The target is 5-formyltetrahydrofolate cyclo-ligase from Trypanosoma.

Target sequence: MRDLSDVKACLRKKHLHQLRALAKSDPAFMQSESAKLCSILYERVQALRKLRPAKSLLLLCAFLPLYYEVDLQPLFRRLWREMQSVDVPNIKIFVPLVLLPWEGSNFATTTSIPLWQRPWETAAARFSSAMLLVEVFDEEDLRNSFEKRGRYQLTEPKSEVIDELFCTDVGARSEKDYYPRHFIACDDYDVLFPECEKPANLIEQKRLLVGSENPGWMLVLAPGVLFDSIGGRLGKGGGYYDRFLQYSREAAADAVVSWGVGMEMQLMPEGTNLPVCTHDASGGGTRDSPLDAVVTPAGFVRCAQQV

Starting minibinder sequence: MDLFEYLRKFYDNEDYVYLDSDFRNFEKALFELYNYFYVELGGNHSEEDRKEFEEFVRVFKSEFL

This is the structural model for those sequences.
Amino acid sequence: MRDLSDVKACLRKKHLHQLRALAKSDPAFMQSESAKLCSILYERVQALRKLRPAKSLLLLCAFLPLYYEVDLQPLFRRLWREMQSVDVPNIKIFVPLVLLPWEGSNFATTTSIPLWQRPWETAAARFSSAMLLVEVFDEEDLRNSFEKRGRYQLTEPKSEVIDELFCTDVGARSEKDYYPRHFIACDDYDVLFPECEKPANLIEQKRLLVGSENPGWMLVLAPGVLFDSIGGRLGKGGGYYDRFLQYSREAAADAVVSWGVGMEMQLMPEGTNLPVCTHDASGGGTRDSPLDAVVTPAGFVRCAQQV
Amino acid sequence: MDLFEYLRKFYDNEDYVYLDSDFRNFEKALFELYNYFYVELGGNHSEEDRKEFEEFVRVFKSEFL
Repeated sequence: MRDLSDVKACLRKKHLHQLRALAKSDPAFMQSESAKLCSILYERVQALRKLRPAKSLLLLCAFLPLYYEVDLQPLFRRLWREMQSVDVPNIKIFVPLVLLPWEGSNFATTTSIPLWQRPWETAAARFSSAMLLVEVFDEEDLRNSFEKRGRYQLTEPKSEVIDELFCTDVGARSEKDYYPRHFIACDDYDVLFPECEKPANLIEQKRLLVGSENPGWMLVLAPGVLFDSIGGRLGKGGGYYDRFLQYSREAAADAVVSWGVGMEMQLMPEGTNLPVCTHDASGGGTRDSPLDAVVTPAGFVRCAQQV
Repeated sequence: MDLFEYLRKFYDNEDYVYLDSDFRNFEKALFELYNYFYVELGGNHSEEDRKEFEEFVRVFKSEFL
């Protein structure tokens, strides 16, 4: 009998191969389907915003595509244009950044143990790598502050932009053209970066509903390999979105909405469920956090939550 | 085990699909290679090795996100 890790690896292999082959053979189809998807997302985002107070701040946690992922930039451009035409913008768009321990100034300098002596396998993985969600202001910012590199077309902030995320005193900056760039961490900042001073631009999930200083809500548009209709998501094995969703729900439950986003072929047939409901096997790491819906170019599928 | 050879199997085979354990193994391999280049060699490694290391980091970030 295969264990769960082998079953997941087989599913990833089969479906990523198909998705990558489609993206290489028919990039115009990928572009067309991404546009349909973004139109559906725009309507559903605006519908959710109407359920919130008019001045509520939406933290839209999305992604920029690898070459074989759906492209959400048409959605971003539409929202950015809308925000430019209002007096007080109330949508911020964030995209993922994965950091390794030697990246980022504060990331490397804040512990008494040299990086090469830290126990990667024996720690609760609190500093091996982390996901941040980094704000993108508009299309010009995406062009000037981010770089697309490598065979998968990974888009990341430039190194100087990453260093500025960890600044603890934004008011001491002498340059008038600096714009404070906010970010969100995939877990409690003190767990990810123990003994580090909190950066001035960190947005903490625990302050969304409870703290009156930062009222807002979060919509997570999560990528994946496969999704099902009961909130299951098969990711690529790093656990970054699982950790992010679980922590965000624990910290800010009613303020967090999560949608899986992908091509129609990434949604399992009705009645077929993924083998992904699991486990707190790591002792406080990853927990189940079912998605509220899945959105594809074919439509919006509200996930049925089995209790 | 040759860390470059281990990492190249992920880089050279775009259709290679990772087990959950590969996340930590890849992460550990990158840390050990970082330590080799920047601690043991003191940053005295070729530009080709540096570029390859940076690409492995991008592969890691792309494949496990």

All structures and binding outcomes here are computed predictions, with no measurements behind them.

The first candidate makes two substitutions, E27A and K61F, in the starting design. In helix 2, E27 hydrogen-bonds to target S128 and S129; in helix 3, K61 bonds to the backbone of target V98 and forms salt bridges with E103 and E156. In this model, the pair appears to leave the binder far worse at binding. No reliable pose emerges, plausibly because neither new side chain can make those polar interactions. The starting design stays the parent, meaning the best design so far.

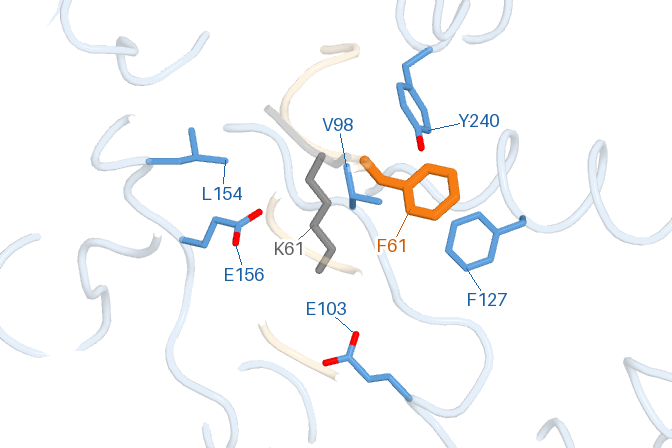
K61F near target V98, E103 and E156, with the old side chain gray, the new one orange and target residues blue. Throughout, dashed lines are the polar contacts of just the one model drawn; the description keeps to bonds found in a majority of the models.

V17S changes a loop residue resting on target A9 and K13, and F23M a helix 2 ring lying against target G238 and Y240. Together they are predicted to hurt binding. S17 keeps only K13, while M23 touches target G237 instead. Thinner packing at either site may be responsible.

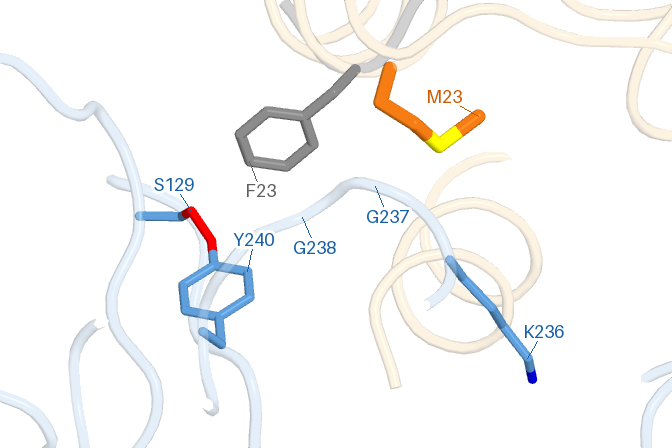
F23M beside target G237, G238 and Y240.

The next candidate combines E27F, Y34E and F60L. In the parent, E27 bonds to the target's two serines, Y34 in helix 2 leans on target W102, and F60 in helix 3 covers target L100. Put simply, this binder is expected to stick far less tightly. It has no dependable pose; a ring at a polar site and a charge beside tryptophan both look like mismatches.

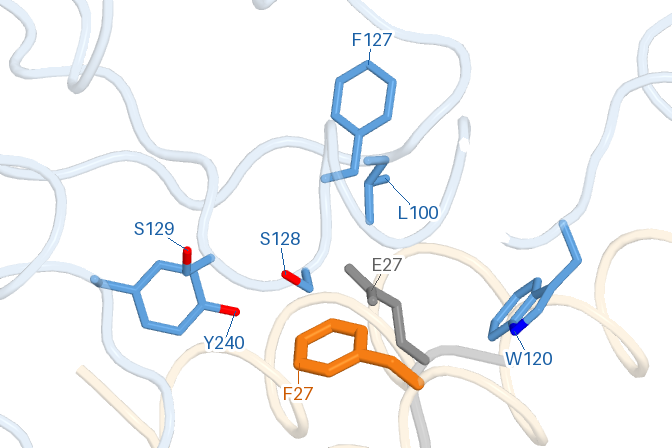
E27F beside target F127, S128 and S129.

F31L alters a helix 2 contact with target W102, L115 and W116. It comes with F64H and L65K at the C-terminus, where F64 meets target G238 and L65 nestles among target P96, V98, M131, Y240 and Y241. Introducing all three sharply decreases predicted affinity. The binder cannot be placed with confidence, perhaps because two hydrophobic patches are weakened at once.

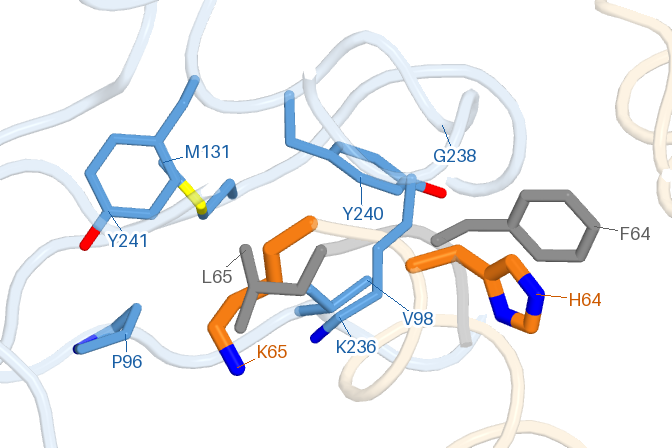
L65K and F64H among target P96, V98, M131, G238 and Y240.

L30N, Y34H and F64W come next. L30 in helix 2 only grazes target L100 and W102, Y34 rests on that tryptophan, and F64 shares a backbone hydrogen bond with target G238. This candidate's modelled affinity is far lower than the parent's. Its pose is too uncertain to read, though added polarity near W102 or added bulk against G238 could matter.

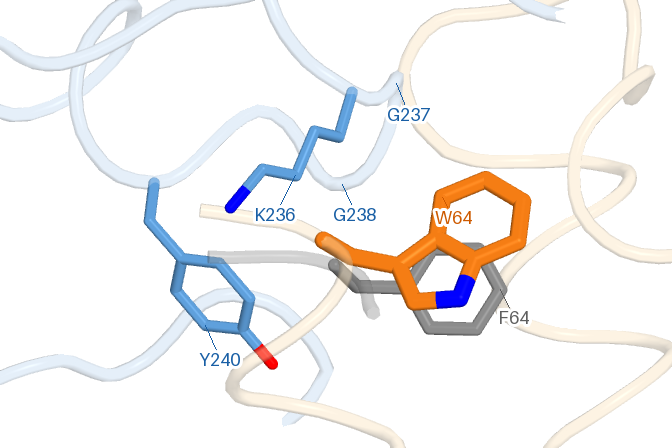
F64W beside target K236, G237, G238 and Y240.

N35H changes a helix 2 residue touching target W116, and S62A a helix 3 residue set against target L66 and Y152, its backbone bonded to target K236. In this model, the two appear to leave the binder better at binding, and this candidate becomes the parent. Both positions keep their partners, while binder L19 and F31 gain target D6 and F127, respectively. Alanine may suit the helix and its nonpolar neighbours, and histidine may offer tryptophan a broader face, but neither is tested alone.

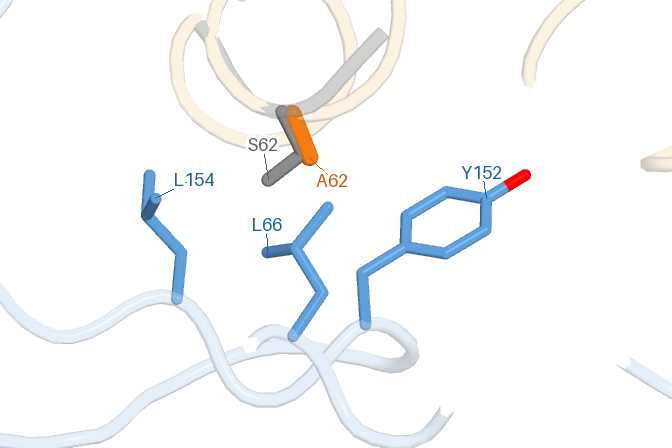
S62A among target L66, Y152 and L154.

Y18F and L19S fall in the loop, where Y18 brushes target A9 and R12 and L19 touches target D6. They accompany E63D in helix 3, where E63 pairs with target R20 and hydrogen-bonds to Y152. When binding is computed, the set hurts it badly. D63 keeps those interactions, F18 remains marginal and S19 loses steady contact. Hydrogen bonds from binder D15 to target H17 and binder D20 to target S5 also disappear, suggesting a disturbed loop.

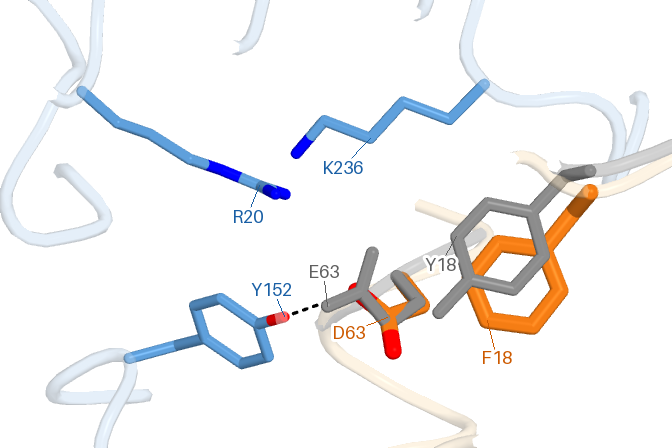
E63D and Y18F with target R20, Y152 and K236.

Another candidate carries Y11R, R58Y and E63A. Y11 in helix 1 lies against target R151, R58 in helix 3 sits close to the like-charged target R149, and E63 holds target R20 and Y152. Put simply, the binder is predicted to stick more tightly, and all three substitutions carry forward. Y58 packs against R149 and hydrogen-bonds to it, plausibly relieving repulsion, while R11 retains the backbone bond to R151. A63 gives up its partners, but binder D15 now pairs with R20, which may compensate.

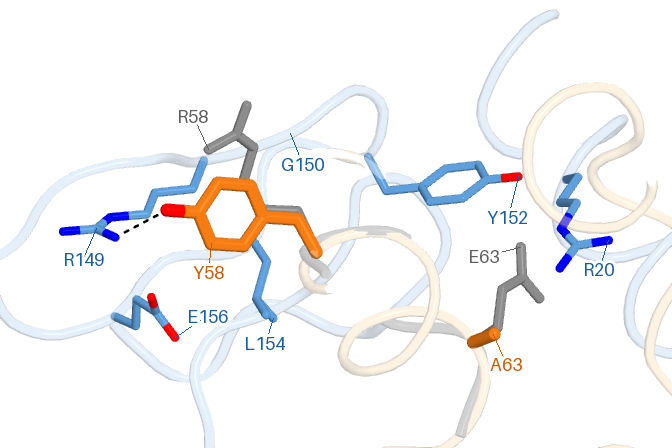
R58Y and E63A with target R20, R149, Y152 and E156.

F31Y, K61M and F64M are tried together. In this parent, F31 sits among target W102, W120 and F127, K61 bridges target E103 and E156, and F64 touches target G237. Introducing them greatly decreases computed affinity. Y31 only skims target P119 and F127, M61 keeps just its packing against target V98, and M64 meets target G238. Losing the aromatic packing, the lysine's polar interactions or both is the likely cost.

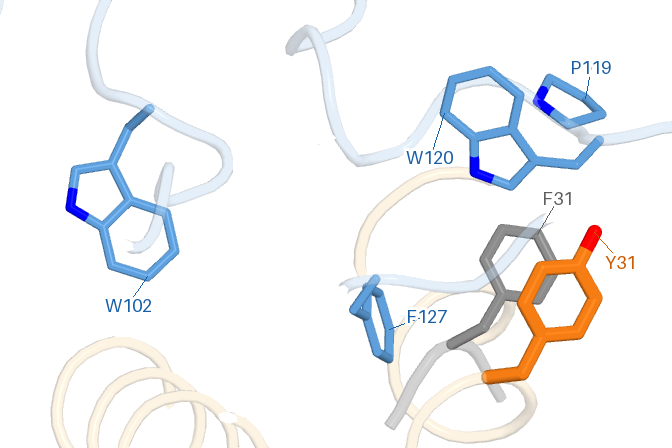
F31Y with target W102, P119, W120 and F127.

E14Q changes a loop residue that forms a salt bridge with target K24 and also contacts R20, Y67 and Y152. With it come E27R, at the hydrogen bonds to target S129, and L30V, against target L100 and W102. Predicted affinity is lower than the parent's. Q14 keeps only a faint touch on R20, R27 bonds to target S128 instead, and V30 retains only W102. The lost polar networks suggest that one or both glutamates matter.

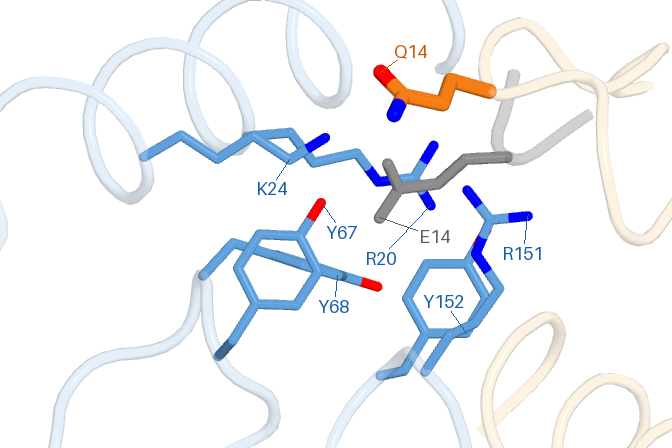
E14Q near target R20, K24, Y67 and Y152.

V17E in the loop joins K28R and F37Y in helix 2. Neither V17 nor F37 steadily touches the target in this parent, and K28 just reaches target F127. In this model, the combination appears to improve binding, making it the new parent. E17 lies against target A9 and K13, R28 rests on target W120, and Y37 still makes no steady contact. Binder E55 also gains a salt bridge to target R151. Arginine against an aromatic ring and an acid near lysine are both plausible contributors.

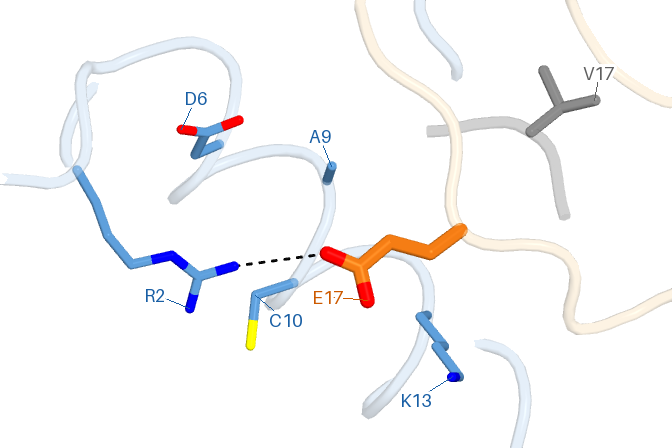
V17E near target A9 and K13, with the old binder laid onto the new pose.

The following candidate has R11E, E27D and Y58N. R11 sits beside the like-charged target R151, E27 bonds to target S129, and Y58 engages target R149 and E156. Evaluated computationally, these substitutions severely hurt binding. E11 gains a salt bridge to R151, but D27 loses its hydrogen bonds and N58 merely rests against target R149 and G150. The shorter side chains probably lack the necessary reach.

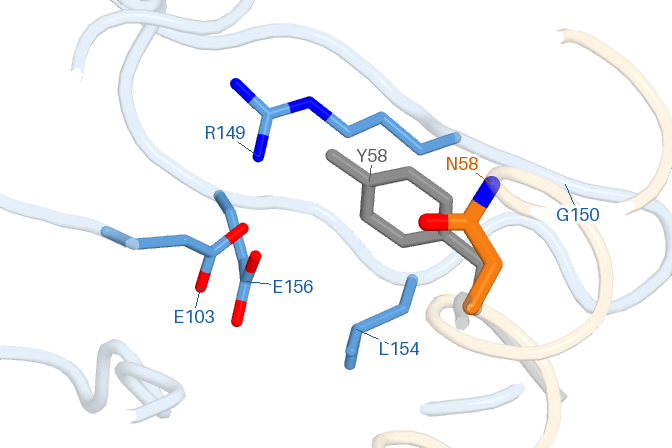
Y58N beside target R149, G150 and E156.

F23E and Y34R put charges in place of two helix 2 rings, the first lying on target G237, G238 and Y240 and the second on target W102. The binder is expected to stick much less tightly. Its pose shifts, with E23 forming salt bridges to target K8 and R12 while R34 stays on W102, and binder D15 lets go of target H17. The new charge pairs apparently cannot make up for the original fit.

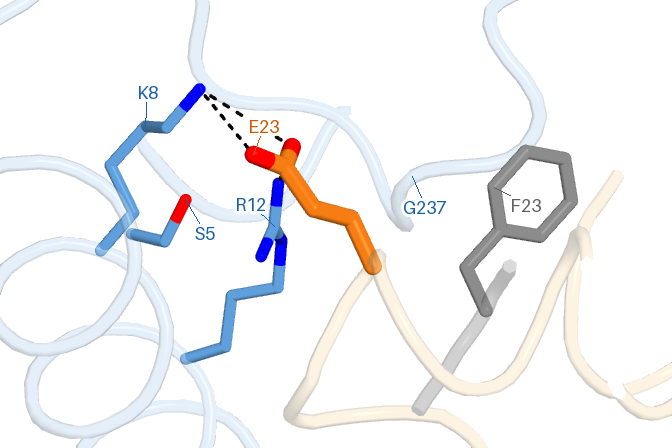
F23E near target K8, R12 and G237, with the old binder laid onto the new pose.

F23E is also combined with R11Y and E17V, which restore the starting residues where R11 touches target R151 and E17 touches target A9 and K13. Introducing this set lowers predicted affinity by a wide margin. Y11 bonds to R151 through its backbone and V17 meets target R12 and K13, but E23 hardly reaches the surface that phenylalanine covered. Binder D15 loses target H17 and R20. The missing ring is a likely cause in both F23E candidates, although neither isolates it.

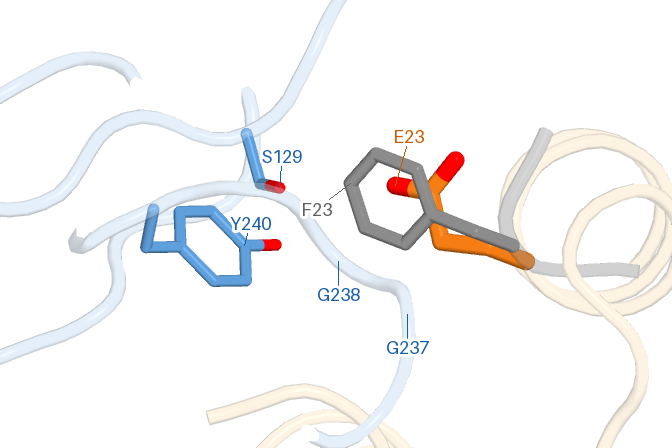
F23E beside target S129, G237, G238 and Y240.

V59A trims a helix 3 contact with target Y152, and L65K replaces the terminal leucine lying on target P96 and V98. Compared with the parent's, this candidate's modelled affinity is lower. A59 has no steady contact, while K65 turns to target L66 and L154, bonding to the backbone of target L64 and pairing with E69. These gains seem not to repay the lost hydrophobic packing.

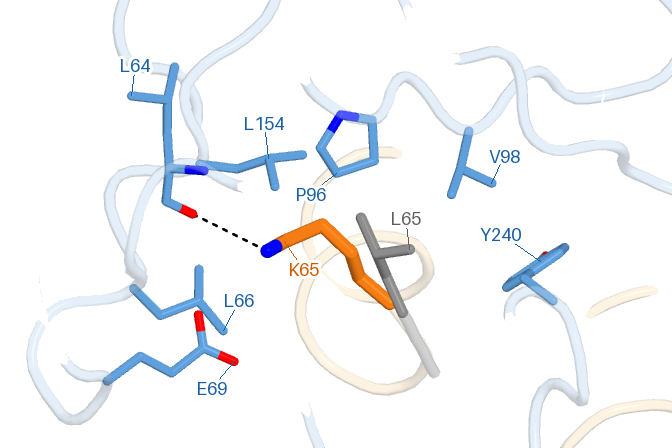
L65K among target L64, L66, E69, P96 and V98.

The best design overall carries Y11R, V17E, K28R, N35H, F37Y, R58Y, S62A and E63A. It is predicted to bind far better than the start, with a confidently modelled interface.

Final sequence: MDLFEYLRKFRDNEDYEYLDSDFRNFERALFELYHYYYVELGGNHSEEDRKEFEEFVYVFKAAFL

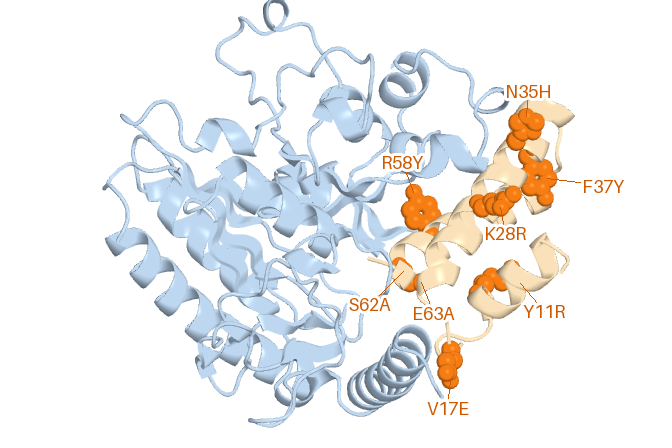
The whole final complex, with the target pale blue, the binder pale orange and side chains that differ from the start as orange spheres.

The predictions favor a binder with aromatic and hydrophobic anchors: F23 on target G237, G238 and Y240, F31 and Y34 around target W102, F64 at target G237 and G238, and L65 on target P96 and V98. They also favor long, charged side chains at polar sites, with E14 toward target K24 and Y67, E27 toward target S129, and K61 toward target E103 and E156.

The improved candidates add tyrosine at binder position 58 opposite target R149, alanines at 62 and 63, an acid at 17, and R28 and H35 against target W120 and W116, respectively. Since substitutions always come in groups, each single preference is an inference. On that basis, the predictions argue against trading the anchors for charges, shortening E27 or Y58, removing the charge of K61, or disturbing the loop around binder D15. A new salt bridge does not guarantee better predicted binding when existing packing or hydrogen bonds are lost along the way.